The starting design was a nanobody modelled against a glutaredoxin domain-containing protein from a viral metagenome. It sat on the target's C-terminal helical stretch and tail, using CDR2, CDR3 and a framework face.

Target sequence: MEETFVKPEEKAYTIYSKSGCPNCIKVKNFLQEKKQSFRVIDCDDYLIEDKELFLNIIQQLANKSVKTFPMVFHNGKFVGGFEDTINHFDVLNAFSDTDF

Starting nanobody: QVKLEESGGGLVQAGRSLRLSCAASEHLSSDYGVGWFRQAPGKERESVAVINLRKGKISYADSVKGRFTISRDNAKKTLYLQMNSLKPEDTAVYYCAAIDFSEGLYASWGQGTQVTVSS

Predicted complex (target, then binder):
Amino acid sequence: MEETFVKPEEKAYTIYSKSGCPNCIKVKNFLQEKKQSFRVIDCDDYLIEDKELFLNIIQQLANKSVKTFPMVFHNGKFVGGFEDTINHFDVLNAFSDTDF
Amino acid sequence: QVKLEESGGGLVQAGRSLRLSCAASEHLSSDYGVGWFRQAPGKERESVAVINLRKGKISYADSVKGRFTISRDNAKKTLYLQMNSLKPEDTAVYYCAAIDFSEGLYASWGQGTQVTVSS
């Protein structure tokens, strides 16, 4: 798994998703509606292979314990689940790139 | 991560004024954007007034221009929203939020404070 693990995108949202996850669908729809670049990583095979190893890799990438889907990153930094992604986008979107 | 706490909400008659406060747990550097957002029942959350702390640039939603003023007191680590000539349409939960535009891009949100404007 460690050698084949797909890491978060450096310049986009990344959604670690699984089957049977309503909030995974919600966050995909939210980012699509907001016309954001995002990649979906299907984690079903990771979870079948070794769930504990998967969660440890996510914990290292997020620098915190994360056990619930979706697991969302932006530009390589951990954002959170569905509600966290809404919050992150809403405040980020209130500022234009030229303001900084 | 900075913590934010709103206060000053309540019930107020149309045409009157209210001032909201947002206390920050630590000083916000010039790498921050900070501001006020609101969400009315059944509506999407919208920005009301935001400040780019590096340039001092302030932006207001069209619906509040001329009536609302954002300001801050650095010594008290507090952000304010002065809301004048309030209308029933201003009824919402008001949130303080900040985002650090340094490497982390971390966002912080307060719990919200209810503002209800009666006719």
């Amino acid at each position: 798994m460690e050698e084949t693990f797909v890491k978060p995108e450096e310049k986009a949202y990344t959604i670690y998703s699984k089957s049977g996850c309503p909030n995974c669908i919600k966050v995909k729809n939210f980012l699509q509606e907001k016309k954001q670049s995002f990649r979906v990583i299907d984690c079903d095979d990771y979870l079948i292979e070794d769930k504990e190893l998967f969660l440890n890799i996510i914990q290292q990438l997020a620098n915190k314990s994360v056990k619930t889907f979706p697991m969302v990153f932006h530009n390589g930094k951990f954002v959170g689940g569905f509600e966290d992604t809404i919050n992150h986008f809403d405040v980020l979107n209130a500022f234009s790139d030229t303001d900084f | 991560q900075v913590k934010l706490e709103e206060s000053g909400g309540g019930l107020v008659q149309a045409g009157r004024s209210l001032r909201l406060s947002c206390a920050a747990s630590e000083h916000l550097s010039s790498d921050y954007g900070v501001g006020w957002f609101r969400q009315a029942p059944g509506k999407e959350r919208e920005s009301v007034a935001v400040i780019n702390l590096r340039k001092g640039k302030i932006s207001y939603a069209d619906s509040v221009k001329g009536r609302f003023t954002i300001s801050r007191d650095n010594a008290k680590k507090t952000l304010y929203l002065q809301m004048n000539s309030l209308k029933p349409e201003d009824t919402a939960v008001y949130y303080c939020a900040a985002i650090d535009f340094s490497e982390g891009l971390y966002a912080s949100w307060g719990q919200g404070t209810q503002v209800t404007v009666s006719s």

Numbering is sequential along each chain, with no antibody scheme applied. All structures and binding effects here were computed, and none was measured.

The binder's F37, V50, A97, I99, F101, A107 and W109 formed a greasy surface against the target's H88, V91, L92, A94, F95 and F100. Around it, the binder's E44, R45 and K57 made salt bridges to the target's K34, D90 and D99, respectively.

The first variant was G33K, at a CDR1 glycine that only grazed the target's F95 and F100. Predicted binding was weaker. No reliable pose emerged, but a long, charged side chain may be hard to fit beside those rings.

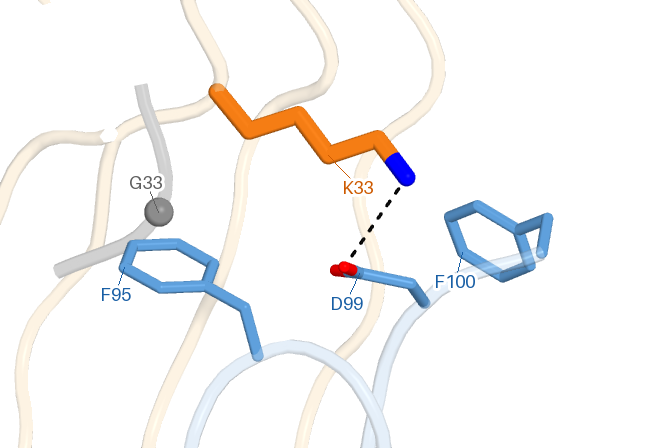
G33K near the target's F95, D99 and F100, with the old side chain gray, the new one orange and target residues blue. The close-ups each come from a single predicted structure, whose polar contacts are dashed; the discussion ignores those that don't recur across predictions.

G33Y/V50F changed the same glycine along with a CDR2 valine that rested on the target's F95. Computed binding went down sharply, and the model could not place the binder with confidence. Two added rings may have crowded F95, though neither can be blamed individually.

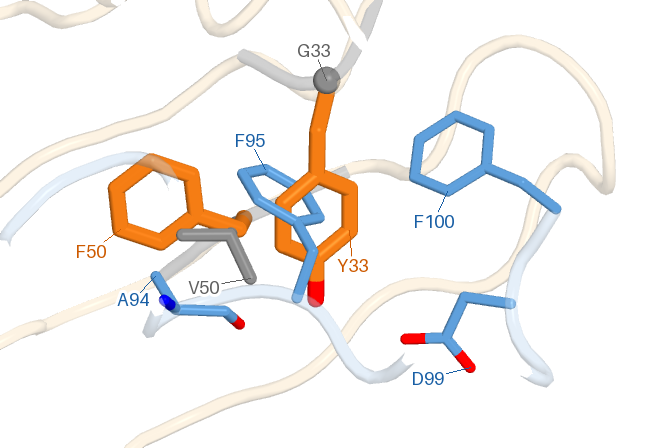
G33Y/V50F laid onto the earlier pose, with the target's A94, F95, D99 and F100.

K55R replaced a CDR2 lysine that hydrogen-bonded to the backbone of the target's T98. Predicted binding was essentially unchanged. Arginine kept that bond and also leaned on the target's D99, so either long, basic side chain seemed able to do the job.

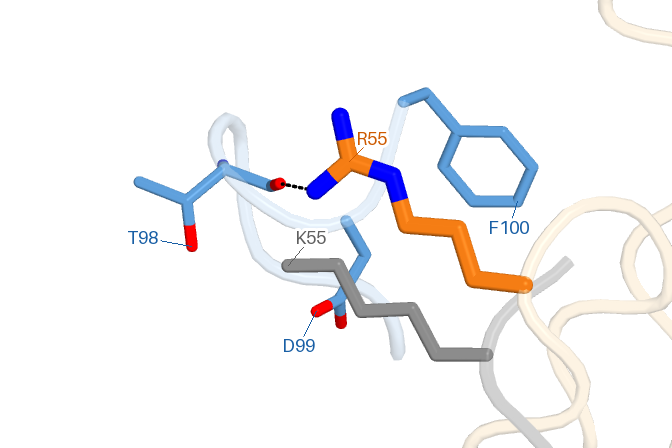
K55R with the target's T98, D99 and F100.

A107Y altered a CDR3 alanine lying against the target's H88. This variant was much less likely to bind, by the model. It gave no trustworthy pose, and tyrosine was plausibly too large for a spot so close to the helix.

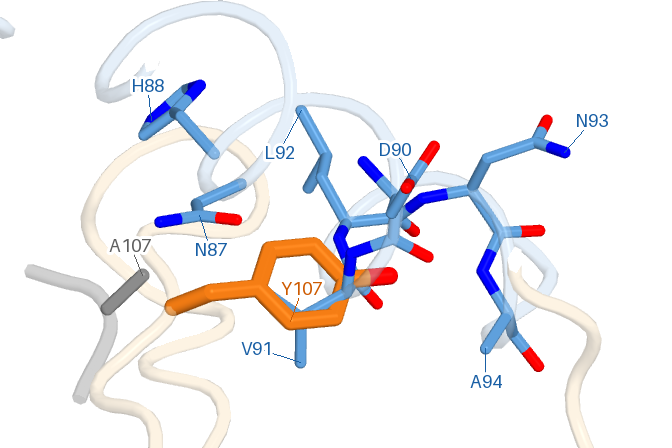
A107Y laid onto the earlier pose, with target residues including N87, H88 and V91.

I99W changed the CDR3 isoleucine nestled against the target's V91, L92 and F95. The modelled interaction got weaker. Tryptophan kept V91 and F95 but missed L92, and the backbone hydrogen bond from the binder's L105 to the target's H88 disappeared. The broad indole probably fitted this patch less snugly.

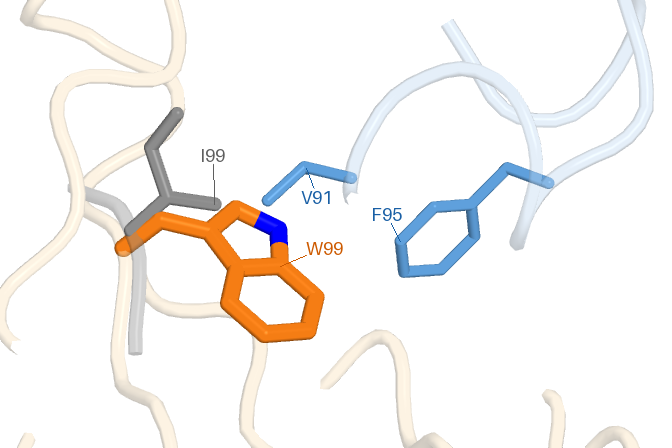
I99W with the target's V91 and F95, the old binder laid onto the new pose.

D31M swapped a CDR1 aspartate that just brushed the target's F100. Predicted binding was far weaker, and the pose was uncertain. So slight a contact does not explain that result.

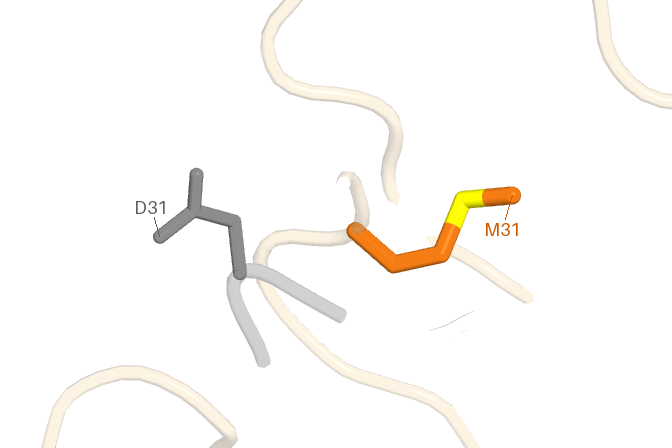
D31M, with no target residue close enough to be drawn.

I99Y returned to the isoleucine on the target's V91, L92 and F95. Computed binding stayed about level, and the starting design remained the current lead. Tyrosine covered the target's H88, V91 and L92, leaving F95, and the binder's L105 again lost its backbone bond. Unlike tryptophan, it kept L92, which may have helped it break even.

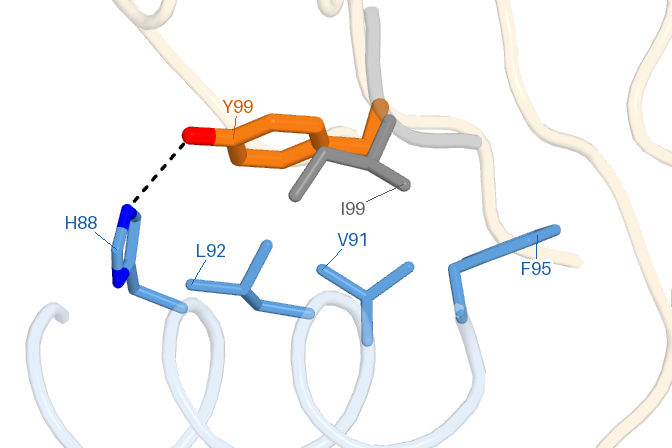
I99Y with the target's H88, V91, L92 and F95.

A107V revisited the alanine beside the target's H88. Predicted binding was stronger, making this the current lead. Valine held H88 and also reached the target's V91, which the binder's A97 stopped touching. A small branched side chain likely filled space that alanine left empty, without tyrosine's bulk.

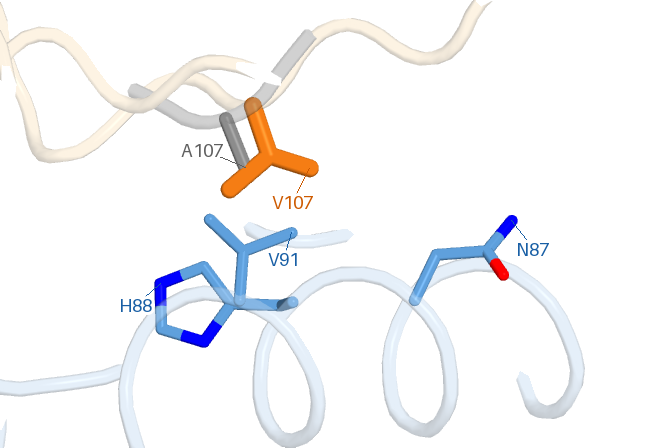
A107V with the target's N87, H88 and V91.

K57R/E103D changed a CDR2 lysine, which in the current lead lay against the target's T98, and a CDR3 glutamate with no persistent target contact. The modelled interaction got stronger, and both changes were carried forward. Arginine hydrogen-bonded to the target's S96 and formed a salt bridge with D99, while the binder's D103 stayed out of contact. The binder's N52 also gained a bond to D99, and its L105 reached the target's F100. Arginine's ability to engage several polar partners is an appealing explanation, but neither change was tested alone.

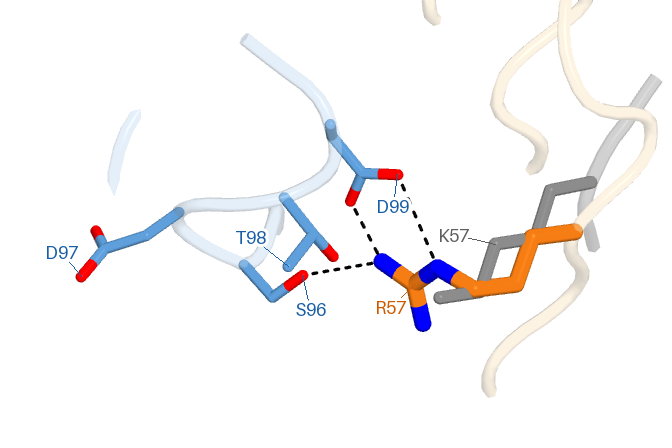
K57R with the target's S96, D97, T98 and D99.

G33W replaced the glycine that now grazed only the target's F95. It was predicted to weaken binding greatly. Tryptophan did reach the target's F95, D99 and F100, but the binder's I99 and F101 both lost F95, and its L105 lost the bond to H88. The new side chain apparently took up room that CDR3 needed.

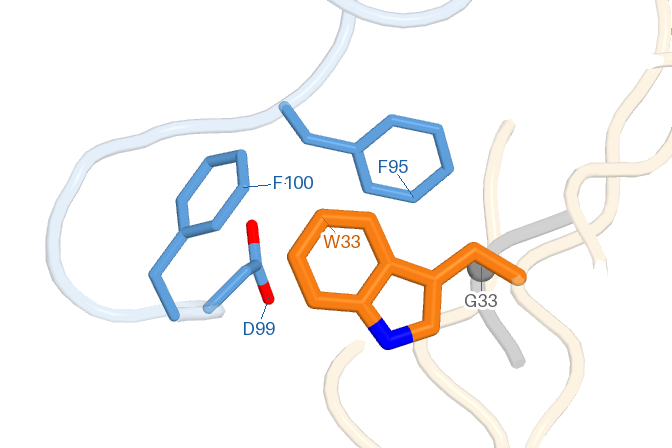
G33W with the target's F95, D99 and F100.

K55R/F101L changed the lysine bonded to the target's T98 backbone and the CDR3 phenylalanine lying on the target's F95 and F100. Computed binding went down. Leucine still touched both rings, but arginine rested on the target's D99 without the T98 bond, and the backbone bond to the target's H88 moved from the binder's L105 to G104. K55R had been neutral in the starting design, so suspicion falls on the lost aromatic ring, without proof.

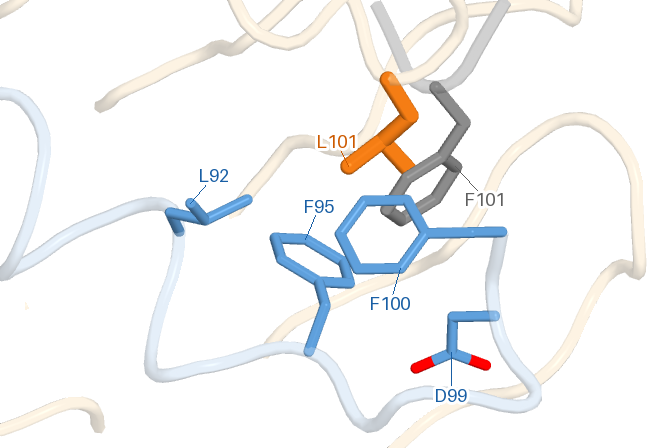
F101L with the target's L92, F95, D99 and F100.

V107H replaced the valine on the target's H88 and V91. The variant was less likely to bind, by the model. Histidine kept both and added the target's N87, but the binder's L105 lost its hold on H88 and F100. Together with the tyrosine result, this suggested that a ring is too bulky here.

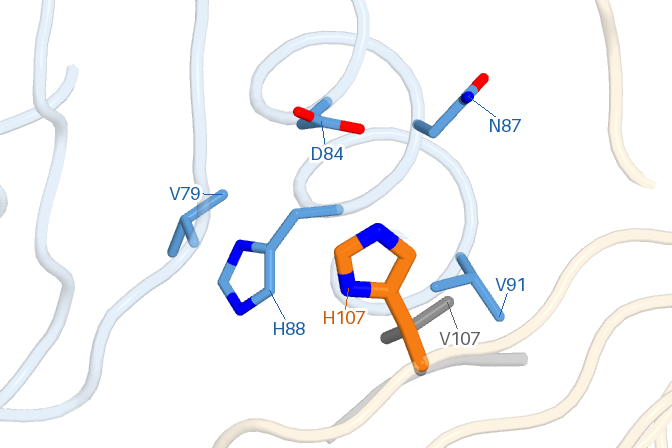
V107H with target residues including N87, H88 and V91.

G33N/R57Y changed the glycine next to the target's F95 and the arginine engaging the target's S96 and D99. Predicted binding was much weaker, with no dependable pose. Tyrosine cannot form a salt bridge, and asparagine may have crowded F95, but the two effects could not be separated.

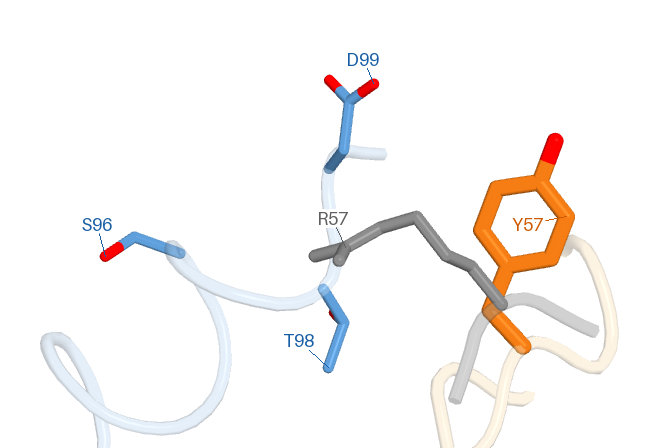
R57Y with the target's S96, T98 and D99.

K55S shortened the lysine that reached the target's T98 backbone. The modelled interaction weakened. Serine made no lasting target contact, and the binder's N52 lost a hydrogen bond and its packing with the target's D99. Serine was presumably too short to span the gap that lysine and arginine could cross.

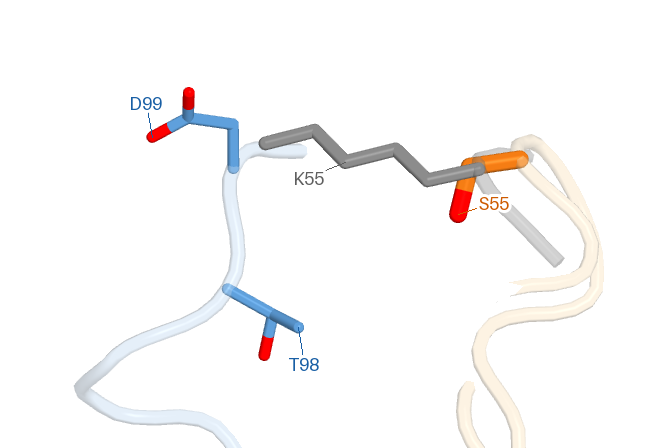
K55S with the target's T98 and D99.

F101R/D103A changed the phenylalanine on the target's F95 and F100 and an aspartate with no regular target contact. Computed binding fell steeply. Arginine touched F100 and bonded to its backbone but lost F95, while alanine stayed clear of the target. A charged group is probably a poor substitute for a ring in this aromatic cluster, though D103A may have contributed.

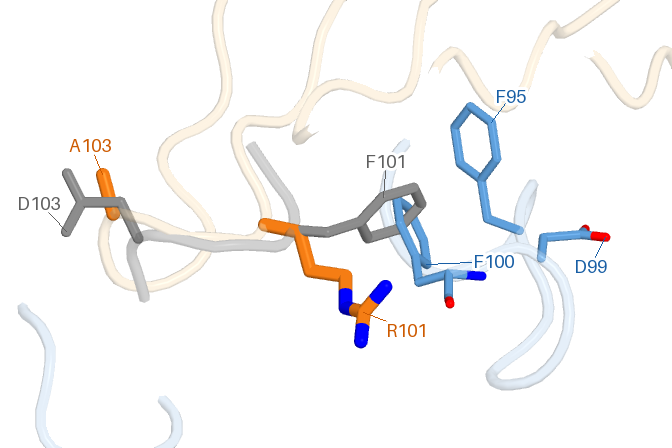
F101R/D103A with the target's F95, D99 and F100.

N52W/F101L replaced the CDR2 asparagine hydrogen-bonded to the target's D99, along with the phenylalanine on F95 and F100. The pair was predicted to weaken binding. Tryptophan spread over the target's F95, T98, D99 and F100, and leucine kept both rings. However, the asparagine's bonds were gone, as were the binder's K55 bond and R57 salt bridge. Extra packing seemingly did not make up for those polar links, although neither change was isolated.

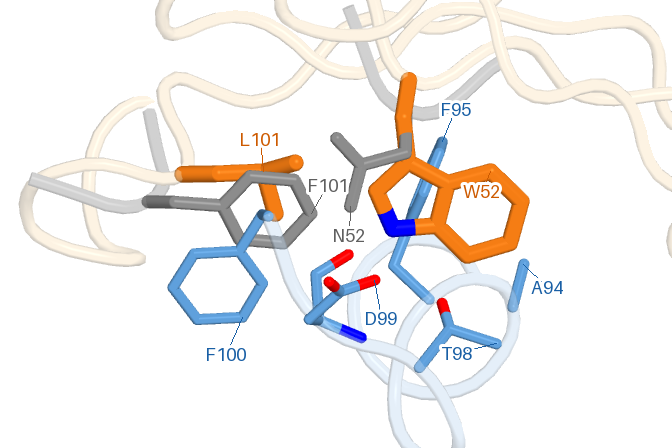
N52W/F101L with the target's A94, F95, T98, D99 and F100.

L105N changed the CDR3 leucine that touched the target's F100 and bonded through its backbone to the target's H88. Predicted binding was far weaker. Asparagine kept the backbone bond but lay against the target's H74 and L92 instead of F100. The binder's D103 gained a salt bridge to the target's K77, while N52, K55 and R57 in CDR2 each lost a polar link to the tail. Leucine may have helped hold that tail in place through F100.

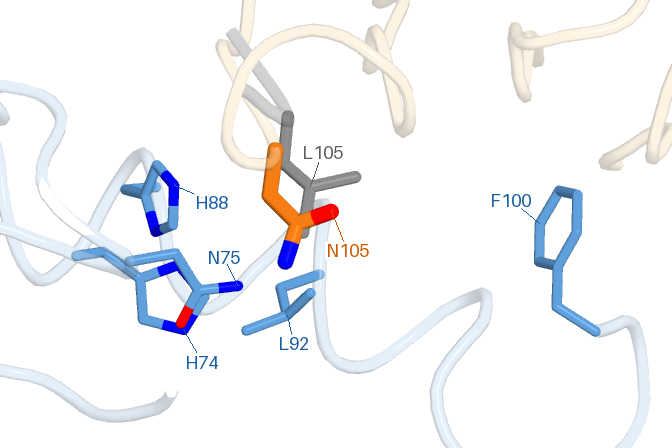
L105N with the target's H74, N75, H88, L92 and F100.

G33S put a small side chain on the glycine bordering the target's F95. The variant was far less likely to bind, by the model, and its pose was unresolved. Since even serine fared badly, this position may need glycine's lack of bulk or its backbone flexibility.

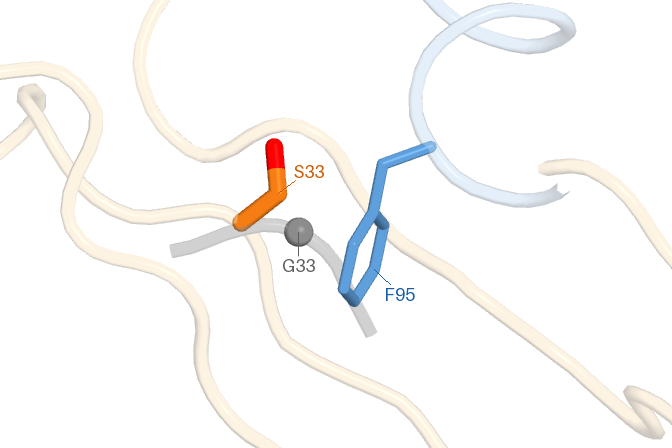
G33S with the target's F95.

I58T changed a CDR2 isoleucine that had no consistent contact with the target. Computed binding went up, and the change was kept. Threonine did not engage the target either. The binder's F101 gained contact with the target's D99, while its N52 lost the bond to that residue's backbone. These shifts do not clearly explain the gain, which may have been indirect.

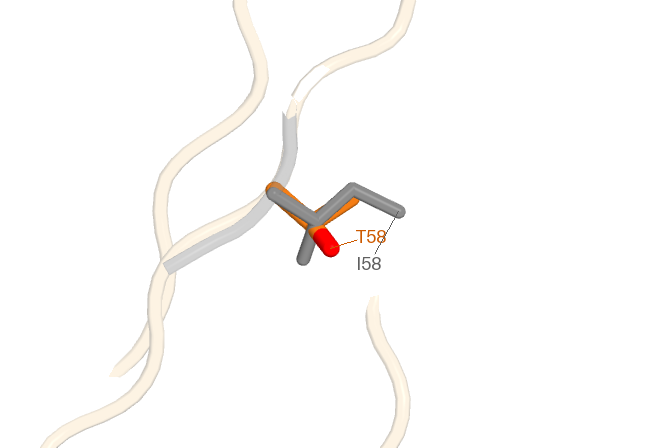
I58T, with no target residue close enough to be drawn.

The best design overall carried K57R/I58T/E103D/A107V. Its predicted binding was much stronger than the starting design's, and its interface was modelled with confidence.

Final nanobody: QVKLEESGGGLVQAGRSLRLSCAASEHLSSDYGVGWFRQAPGKERESVAVINLRKGRTSYADSVKGRFTISRDNAKKTLYLQMNSLKPEDTAVYYCAAIDFSDGLYVSWGQGTQVTVSS

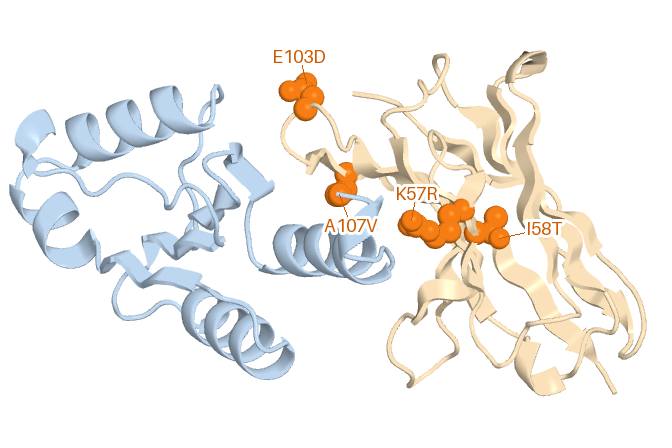
The whole final complex, with the target pale blue, the binder pale orange and side chains that differ from the start as orange spheres.

For this target, the predictions favored close-fitting hydrophobic side chains over H88, V91, L92, F95 and F100. On the binder, that meant valine at 107, isoleucine at 99 (tyrosine did about as well), leucine at 105 and probably phenylalanine at 101. The binder's F37, R45 and W109 held the target's helix throughout the starting and final models, and its E44 paired with the target's K34, but none was varied.

Along the target's S96, T98 and D99, the predictions favored polar partners: the binder's N52, a long basic residue at 55 and arginine at 57, though the evidence at 52 and 57 came from paired changes. Away from direct contact, they favored threonine at 58 and aspartate over methionine at 31. They argued against every replacement tried for the binder's G33, rings at 107, tryptophan at 99, serine at 55 and asparagine at 105. Larger side chains that touched more of the target repeatedly lowered predicted binding when existing contacts were lost around them.